# Substitutions in a minibinder against bacterial thioredoxin

The target is the bacterial thiol reductase thioredoxin.

Target sequence: MNMKPTVEIDEANFETEVLRSSQPVLVEFATGWSLPSMMLDGALDEIAAEFVDRLKVATVKLDRSPNLGLWYGIRCIPTMLYFVDGEVSIGIFGTTSKEAILSQLKPAISSRHMPEPNLINMTSTTKPQSYAP

Starting minibinder sequence: PPNMTPEAREVMRRALAFAAREMEERRARNGGFSERDVEEVHAKAWAIHADPLRRHASRELQDRVRDFMLLFLRAAL

Backbone model:
């Protein structure tokens, strides 16, 4: 049995595991008790196992680390924020399917090819402290 | 980015933990958690914790905590 690939994040390890990660990090902001969050966890576990060497999947439990939720202006639970080089690149709001998540992240997860132009520009239209629909 | 003081962070943590316990108790007792439960738990948690937050947090932070607590409870619906 492999080690669980999803990383649990709190204020103590957020900088190391997310902001200073050499890989892109898909961070879920969720609670452990809501049905929408629990359904998303299954999809995220599958993505983490499938892409273990190309991206990191991480989870923030908002009941344990609410400061992180406030800092990023979370207004929808669950919310996923995709970090590249310490910056939010894509926000995905509410529960959704594995396939829909991968479709939105496709350029960052693609196999090695010629370098592509930056296709991810959600951050150019967002306010840094709020990521919500 | 600035962080909350340790005192404000602890009060917020306790307020959210209280709300989570109330939610779980109502789910267990009633077989579910409704819009009315959200309103009642939110009001109860705020009544208990508003004064401690006022001592340790700016008005802006207090408002954000109040709104976040409501979001938190609504996730249980």
């Amino acid at each position: 049995m492999n080690m669980k690939p999803t990383v649990e994040i709190d204020e103590a390890n957020f900088e190391t595991e997310v902001l200073r990660s050499s890989q892109p990090v898909l961070v879920e902001f969720a609670t452990g008790w809501s049905l929408p969050s629990m359904m998303l966890d299954g999809a995220l576990d599958e993505i983490a196992a499938e892409f273990v060497d190309r991206l990191k999947v991480a989870t923030v439990k908002l009941d344990r680390s609410p400061n992180l939720g406030l800092w990023y202006g979370i207004r929808c639970i669950p919310t996923m924020l995709y970090f590249v080089d310490g910056e939010v690149s894509i926000g995905i709001f509410g529960t959704t399917s594995k396939e829909a998540i991968l479709s939105q992240l496709k350029p960052a997860i693609s196999s090695r090819h010629m370098p592509e132009p930056n296709l991810i520009n959600m951050t150019s239209t967002t306010k840094p402290q709020s990521y919500a629909p | 980015p600035p962080n909350m003081t340790p005192e404000a962070r602890e009060v917020m943590r306790r307020a959210l933990a209280f709300a989570a316990r109330e939610m779980e108790e109502r789910r267990a007792r009633n077989g579910g958690f409704s819009e009315r439960d959200v309103e009642e738990v939110h009001a109860k948690a705020w009544a208990i914790h508003a004064d401690p937050l006022r001592r340790h947090a700016s008005r802006e932070l207090q408002d954000r905590v109040r709104d976040f607590m409501l979001l938190f409870l609504r996730a249980a619906l």

All structures and binding effects described here come from computation, not from measurement.

## Round 1: M to L at position 4

Modeling suggests that, with M to L at position 4, the binder retains about the same affinity for the target. M4 sits in a loop near the binder's N-terminus and only grazes the target's N67 and L70, while leucine rests against N67. Exchanging one hydrophobic side chain for another seems to matter little at such a light contact, and the starting design remains the parent sequence.

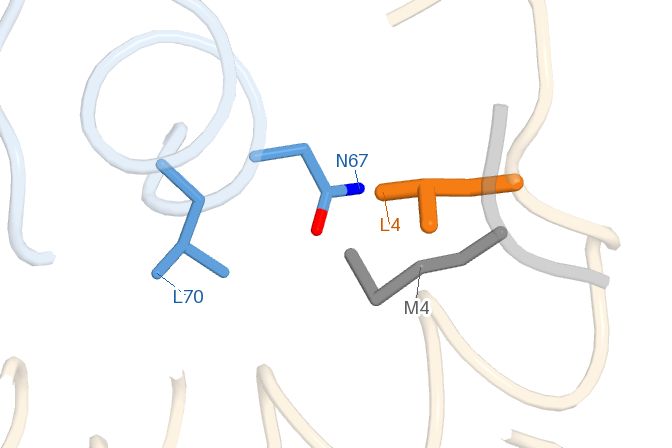
M to L at position 4 beside the target's N67 and L70, with the old side chain in gray, the new one in orange and target residues in blue. Each close-up shows one of several predicted models, with close polar atoms joined by dashes; the text follows the consensus of the predictions, so the two can differ.

## Round 2: M to L at position 12

The mutant with M to L at position 12 is expected to bind about as well as the parent sequence. M12, on the binder's first helix, lies against P66, N67 and L70 of a target helix. Leucine keeps P66 and L70, apparently enough to stand in for methionine. The substitution is not kept.

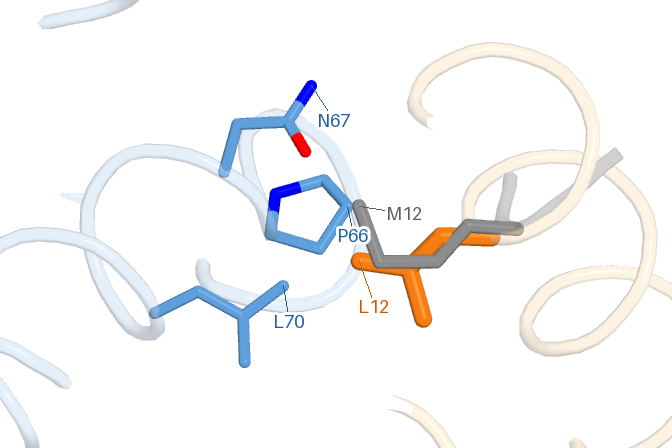
M to L at position 12, with the target's P66, N67 and L70.

## Round 3: M to I at position 12

With M to I at position 12, the binder is predicted to hold the target far more firmly. Of methionine's partners on the target, isoleucine keeps only L70 in this model, so the contacts do not explain the gain. Since leucine is the same size and makes no clear difference, isoleucine's branching close to the backbone may be what helps. This variant becomes the parent sequence.

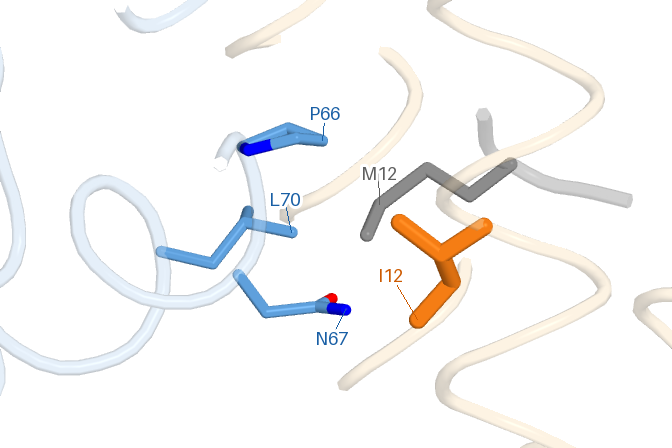
M to I at position 12, with the target's P66, N67 and L70.

## Round 4: F to N at position 68

Modeling suggests that F to N at position 68 costs the binder a great deal of affinity. F68, on the binder's third helix, covers a largely nonpolar patch formed by the target's L62, P66, G69 and L70. With asparagine there, the binder cannot be placed reliably on the target. A small polar amide is probably a poor cover for this surface, and F68 stays.

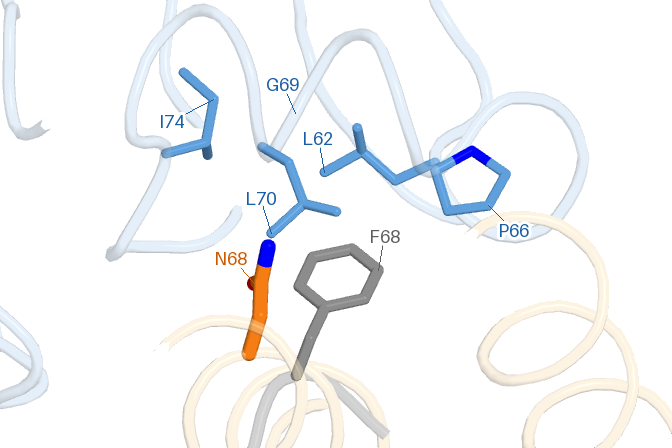
F to N at position 68, with the target's L62, P66, G69, L70 and I74.

## Round 5: F to A at position 68

The mutant with F to A at position 68 is expected to bind far less tightly than the parent sequence. The ring that lies on the target's L62, P66, G69 and L70 is gone, and again no trustworthy binding arrangement emerges. Alanine is nonpolar, so this patch appears to need bulk as well as hydrophobicity. The substitution is dropped.

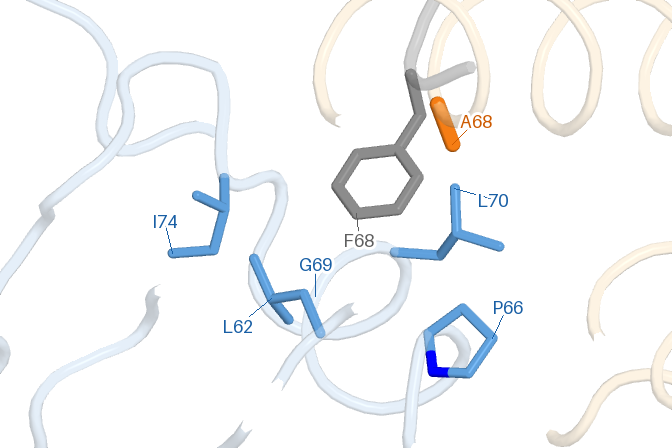
F to A at position 68, with the target's L62, P66, G69, L70 and I74.

## Round 6: R to L at position 9

With R to L at position 9, the binder's predicted hold on the target is much weaker. In the parent sequence, R9 on the first helix leans on the target's N67 and forms a backbone hydrogen bond with it. Leucine only brushes P66 and N67. The binder's R13 picks up the target's P66, but its M4 loses N67. Arginine's reach and polarity plausibly suit this spot better, and R9 stays.

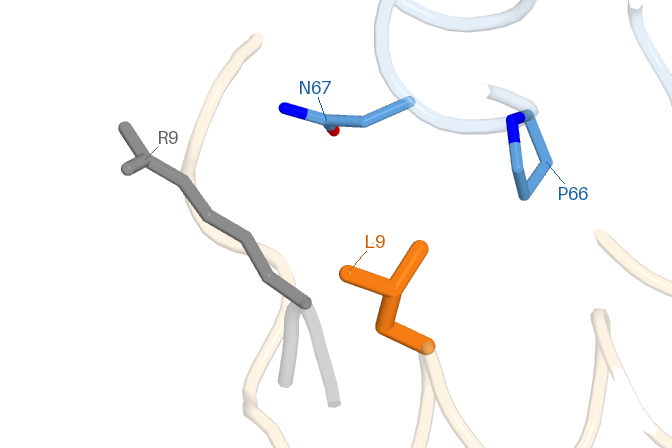
R to L at position 9, with the target's P66 and N67.

## Round 7: R to F at position 27

Modeling suggests that the binder loses affinity with R to F at position 27. R27, on the first helix, lies against the target's loop residue W33 and donates a hydrogen bond to its backbone. Phenylalanine cannot make that bond and finds no lasting contact, which likely accounts for some of the loss. The binder's A20 also leaves W33, and its M4 and R9 no longer rest on the target's N67. R27 is retained.

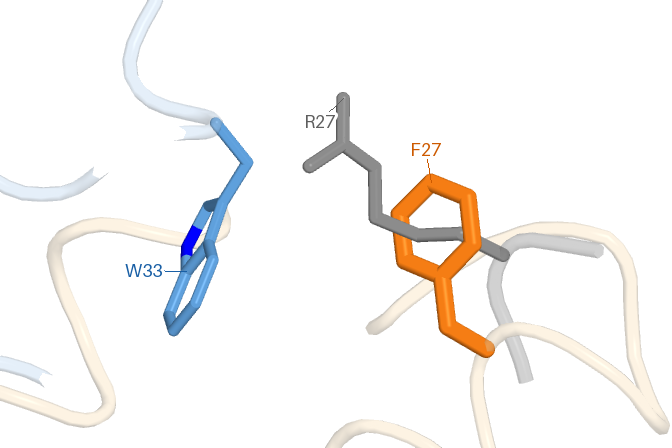
R to F at position 27, with the target's W33.

## Round 8: L to R at position 71

The mutant with L to R at position 71 is predicted to bind far more weakly than the parent sequence. L71, on the third helix, fits against the target loop carrying R75, C76 and I77, whereas the arginine variant yields no dependable model of the complex. One reasonable reading is that it gives up nonpolar packing while bringing a positive charge near the target's R75. L71 stays.

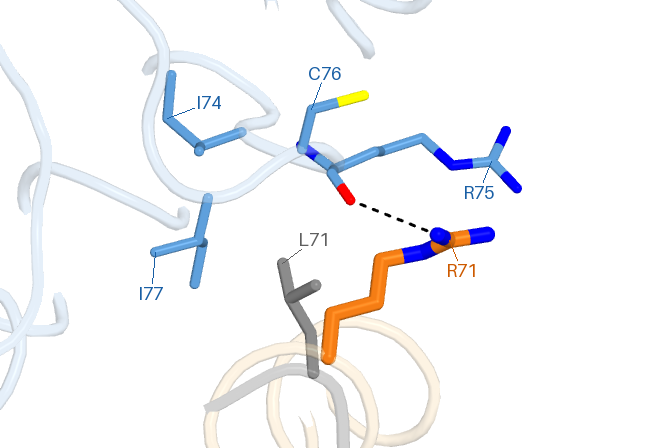
L to R at position 71, with the target's I74, R75, C76 and I77.

## Round 9: M to V at position 23

With M to V at position 23, the binder is predicted to hold the target more firmly. Both side chains reach from the first helix to the target's W33, so the contacts alone do not distinguish them. Valine is compact and has less flexibility to lose on binding, which may make it a better partner for the flat indole ring. The substitution joins I12 in the parent sequence.

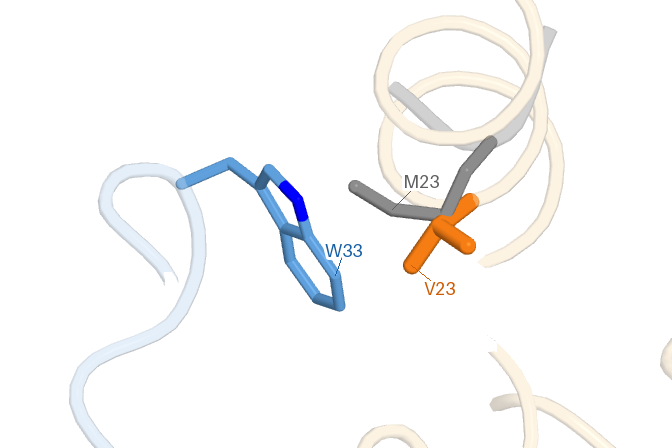
M to V at position 23, with the target's W33.

## Round 10: L to D at position 16

Modeling suggests that L to D at position 16 lowers the binder's affinity. L16, on the first helix, rests on the target's P66. Aspartate instead touches the target's W33 and D63, hydrogen bonding to W33, and the binder shifts. Its R9 loses the target's N67 and its I12 loses L70, while its M4 gains P66, L70 and a backbone hydrogen bond with N67.

The new contacts probably cannot make up for the lost packing and for placing a negative charge beside D63. The substitution is not carried forward.

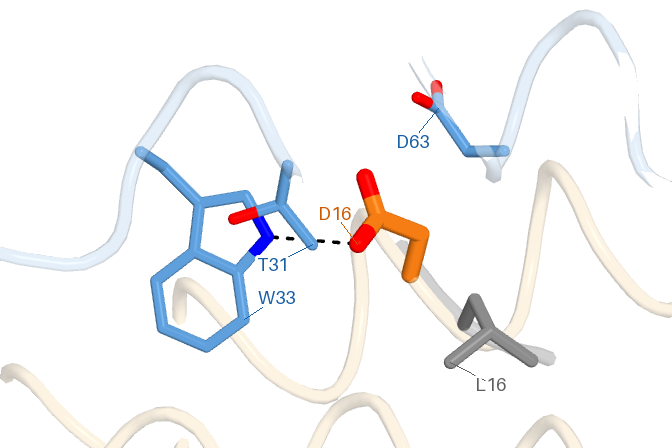
L to D at position 16, with the old binder laid onto the new pose and the target's T31, W33 and D63 drawn.

## Round 11: N to D at position 3

The mutant with N to D at position 3 is expected to bind much as the parent sequence does. Neither residue makes a lasting contact with the target from this binder loop, so the added charge presumably has little to act on. The parent sequence keeps N3.

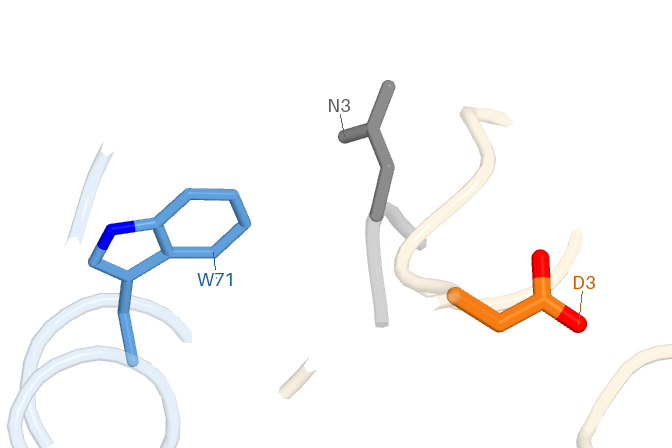
N to D at position 3, with the target's W71.

## Round 12: F to E at position 68

With F to E at position 68, the binder is predicted to hold the target far less firmly. As with asparagine and alanine, removing the ring from the target's L62, P66, G69 and L70 leaves no reliable docked structure. Burying a carboxylate on that nonpolar surface would likely add a further cost, since it must shed its water. F68 stays.

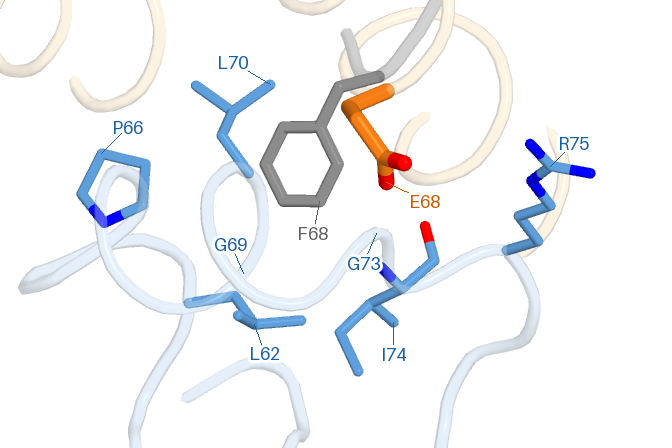
F to E at position 68, with the variant laid onto the earlier design's pose near target residues including L62, P66, G69 and L70.

## Round 13: R to L at position 13

Modeling suggests a large loss of affinity with R to L at position 13. R13, on the first helix, forms a salt bridge with the target's E11 and touches P66. Leucine lies against P66 and N67 but cannot pair with a charge. The binder's R9 also stops leaning on N67, and its I12 leaves P66. The salt bridge appears to be worth more than leucine's packing, and R13 is retained.

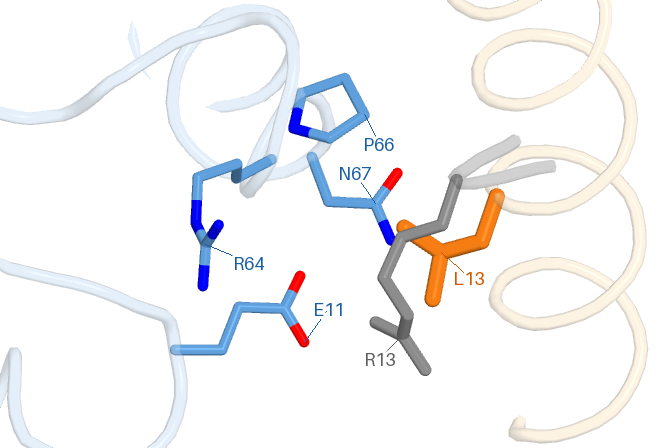
R to L at position 13, with the target's E11, R64, P66 and N67.

## Round 14: E to W at position 24

The mutant with E to W at position 24 is predicted to bind about as tightly as the parent sequence. E24, on the first helix, hardly reaches the target's W33, whereas tryptophan lies against both G32 and W33. Meanwhile the binder's I12 loses the target's P66. These changes may cancel, or extra surface here may simply add little. E24 stays.

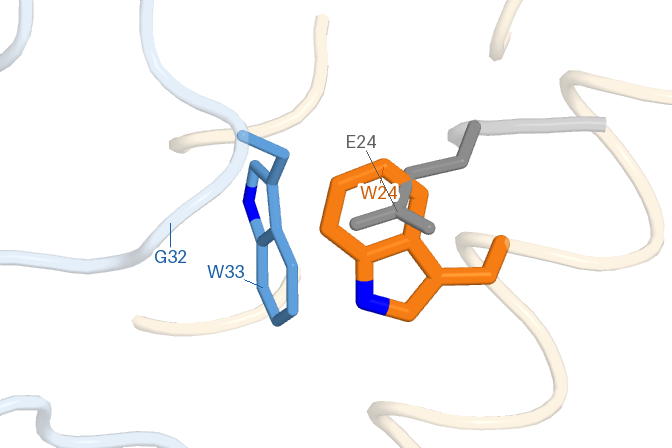
E to W at position 24, with the target's G32 and W33.

## Round 15: A to V at position 76

With A to V at position 76, the binder's computed hold on the target is far weaker. Both residues touch the target's W33 from the end of the third helix. Elsewhere, the binder's P2 gains the target's W71, while its R13 loses the salt bridge to E11. The space beside W33 may be too tight for valine, so that a small increase in bulk disturbs distant contacts. A76 is retained.

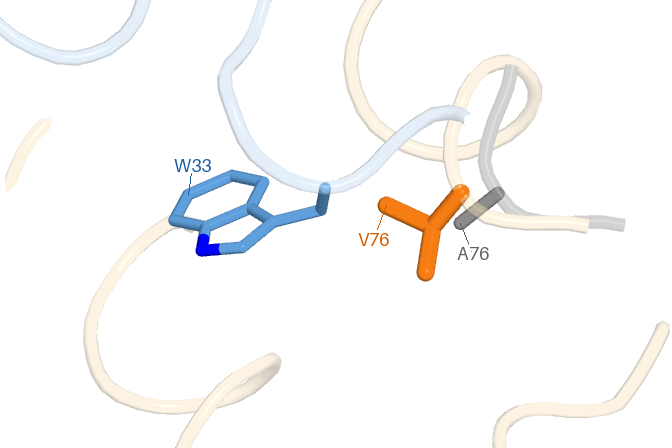
A to V at position 76, with the target's W33.

## Round 16: L to F at position 16

Modeling suggests that the binder gains affinity with L to F at position 16. Phenylalanine keeps leucine's contact with the target's P66, while the binder's M4 gains the target's W71 and its F68 extends to I74. Aromatic rings often stack well on proline, and together with the aspartate result this suggests that the position prefers a broad nonpolar face. The substitution is kept.

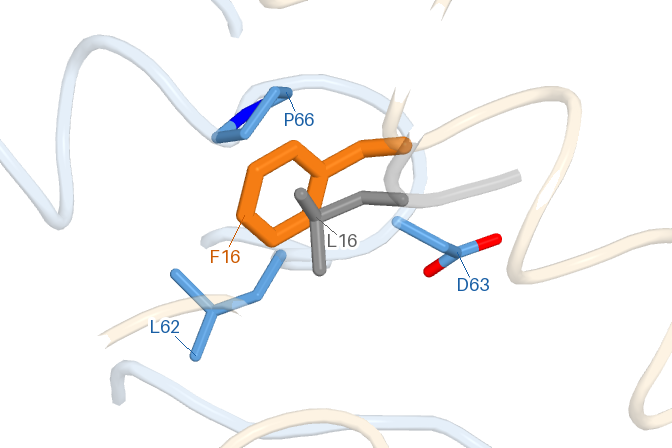
L to F at position 16, with the target's L62, D63 and P66.

## The best design and what the target wants

The best design combines M to I at position 12, L to F at position 16 and M to V at position 23. It is predicted to bind far better than the starting design, and its interface is modeled with confidence.

Final sequence: PPNMTPEAREVIRRAFAFAAREVEERRARNGGFSERDVEEVHAKAWAIHADPLRRHASRELQDRVRDFMLLFLRAAL

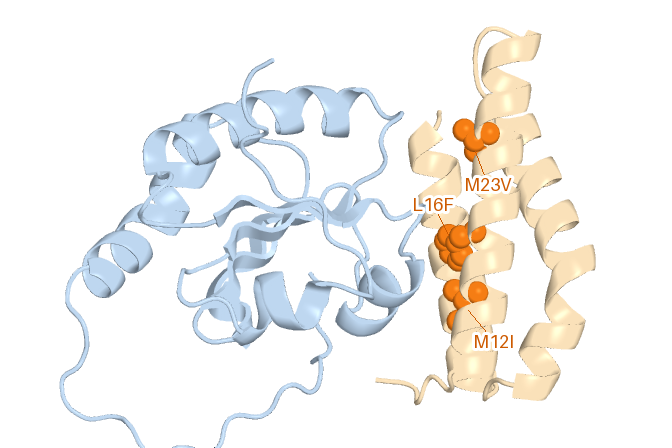
The whole final complex, with the target in pale blue, the binder in pale orange and the side chains that differ from the start as orange spheres.

The predictions favor a binder that covers the target's nonpolar patch around P66 and L70 with well-fitted hydrophobic side chains: phenylalanine at positions 68 and 16, and isoleucine at position 12. Next to these, the binder's L71 lies along the target loop from R75 to I77. Around the target's W33, they favor compact residues, valine at position 23 and alanine at position 76, with R27 bonding to the target backbone. The binder's A20 and F72 also touch W33, though neither is varied here. Arginine is preferred over leucine at positions 9 and 13, both of which pair with the target's E11 in the final model.

The predictions argue against small or polar residues at position 68, extra bulk at position 76, and hydrophobic replacements for the arginines at positions 9, 13 and 27. They also disfavor swapping nonpolar packing for a charge near a like charge, as with aspartate at position 16 beside the target's D63 and, probably, arginine at position 71 beside its R75.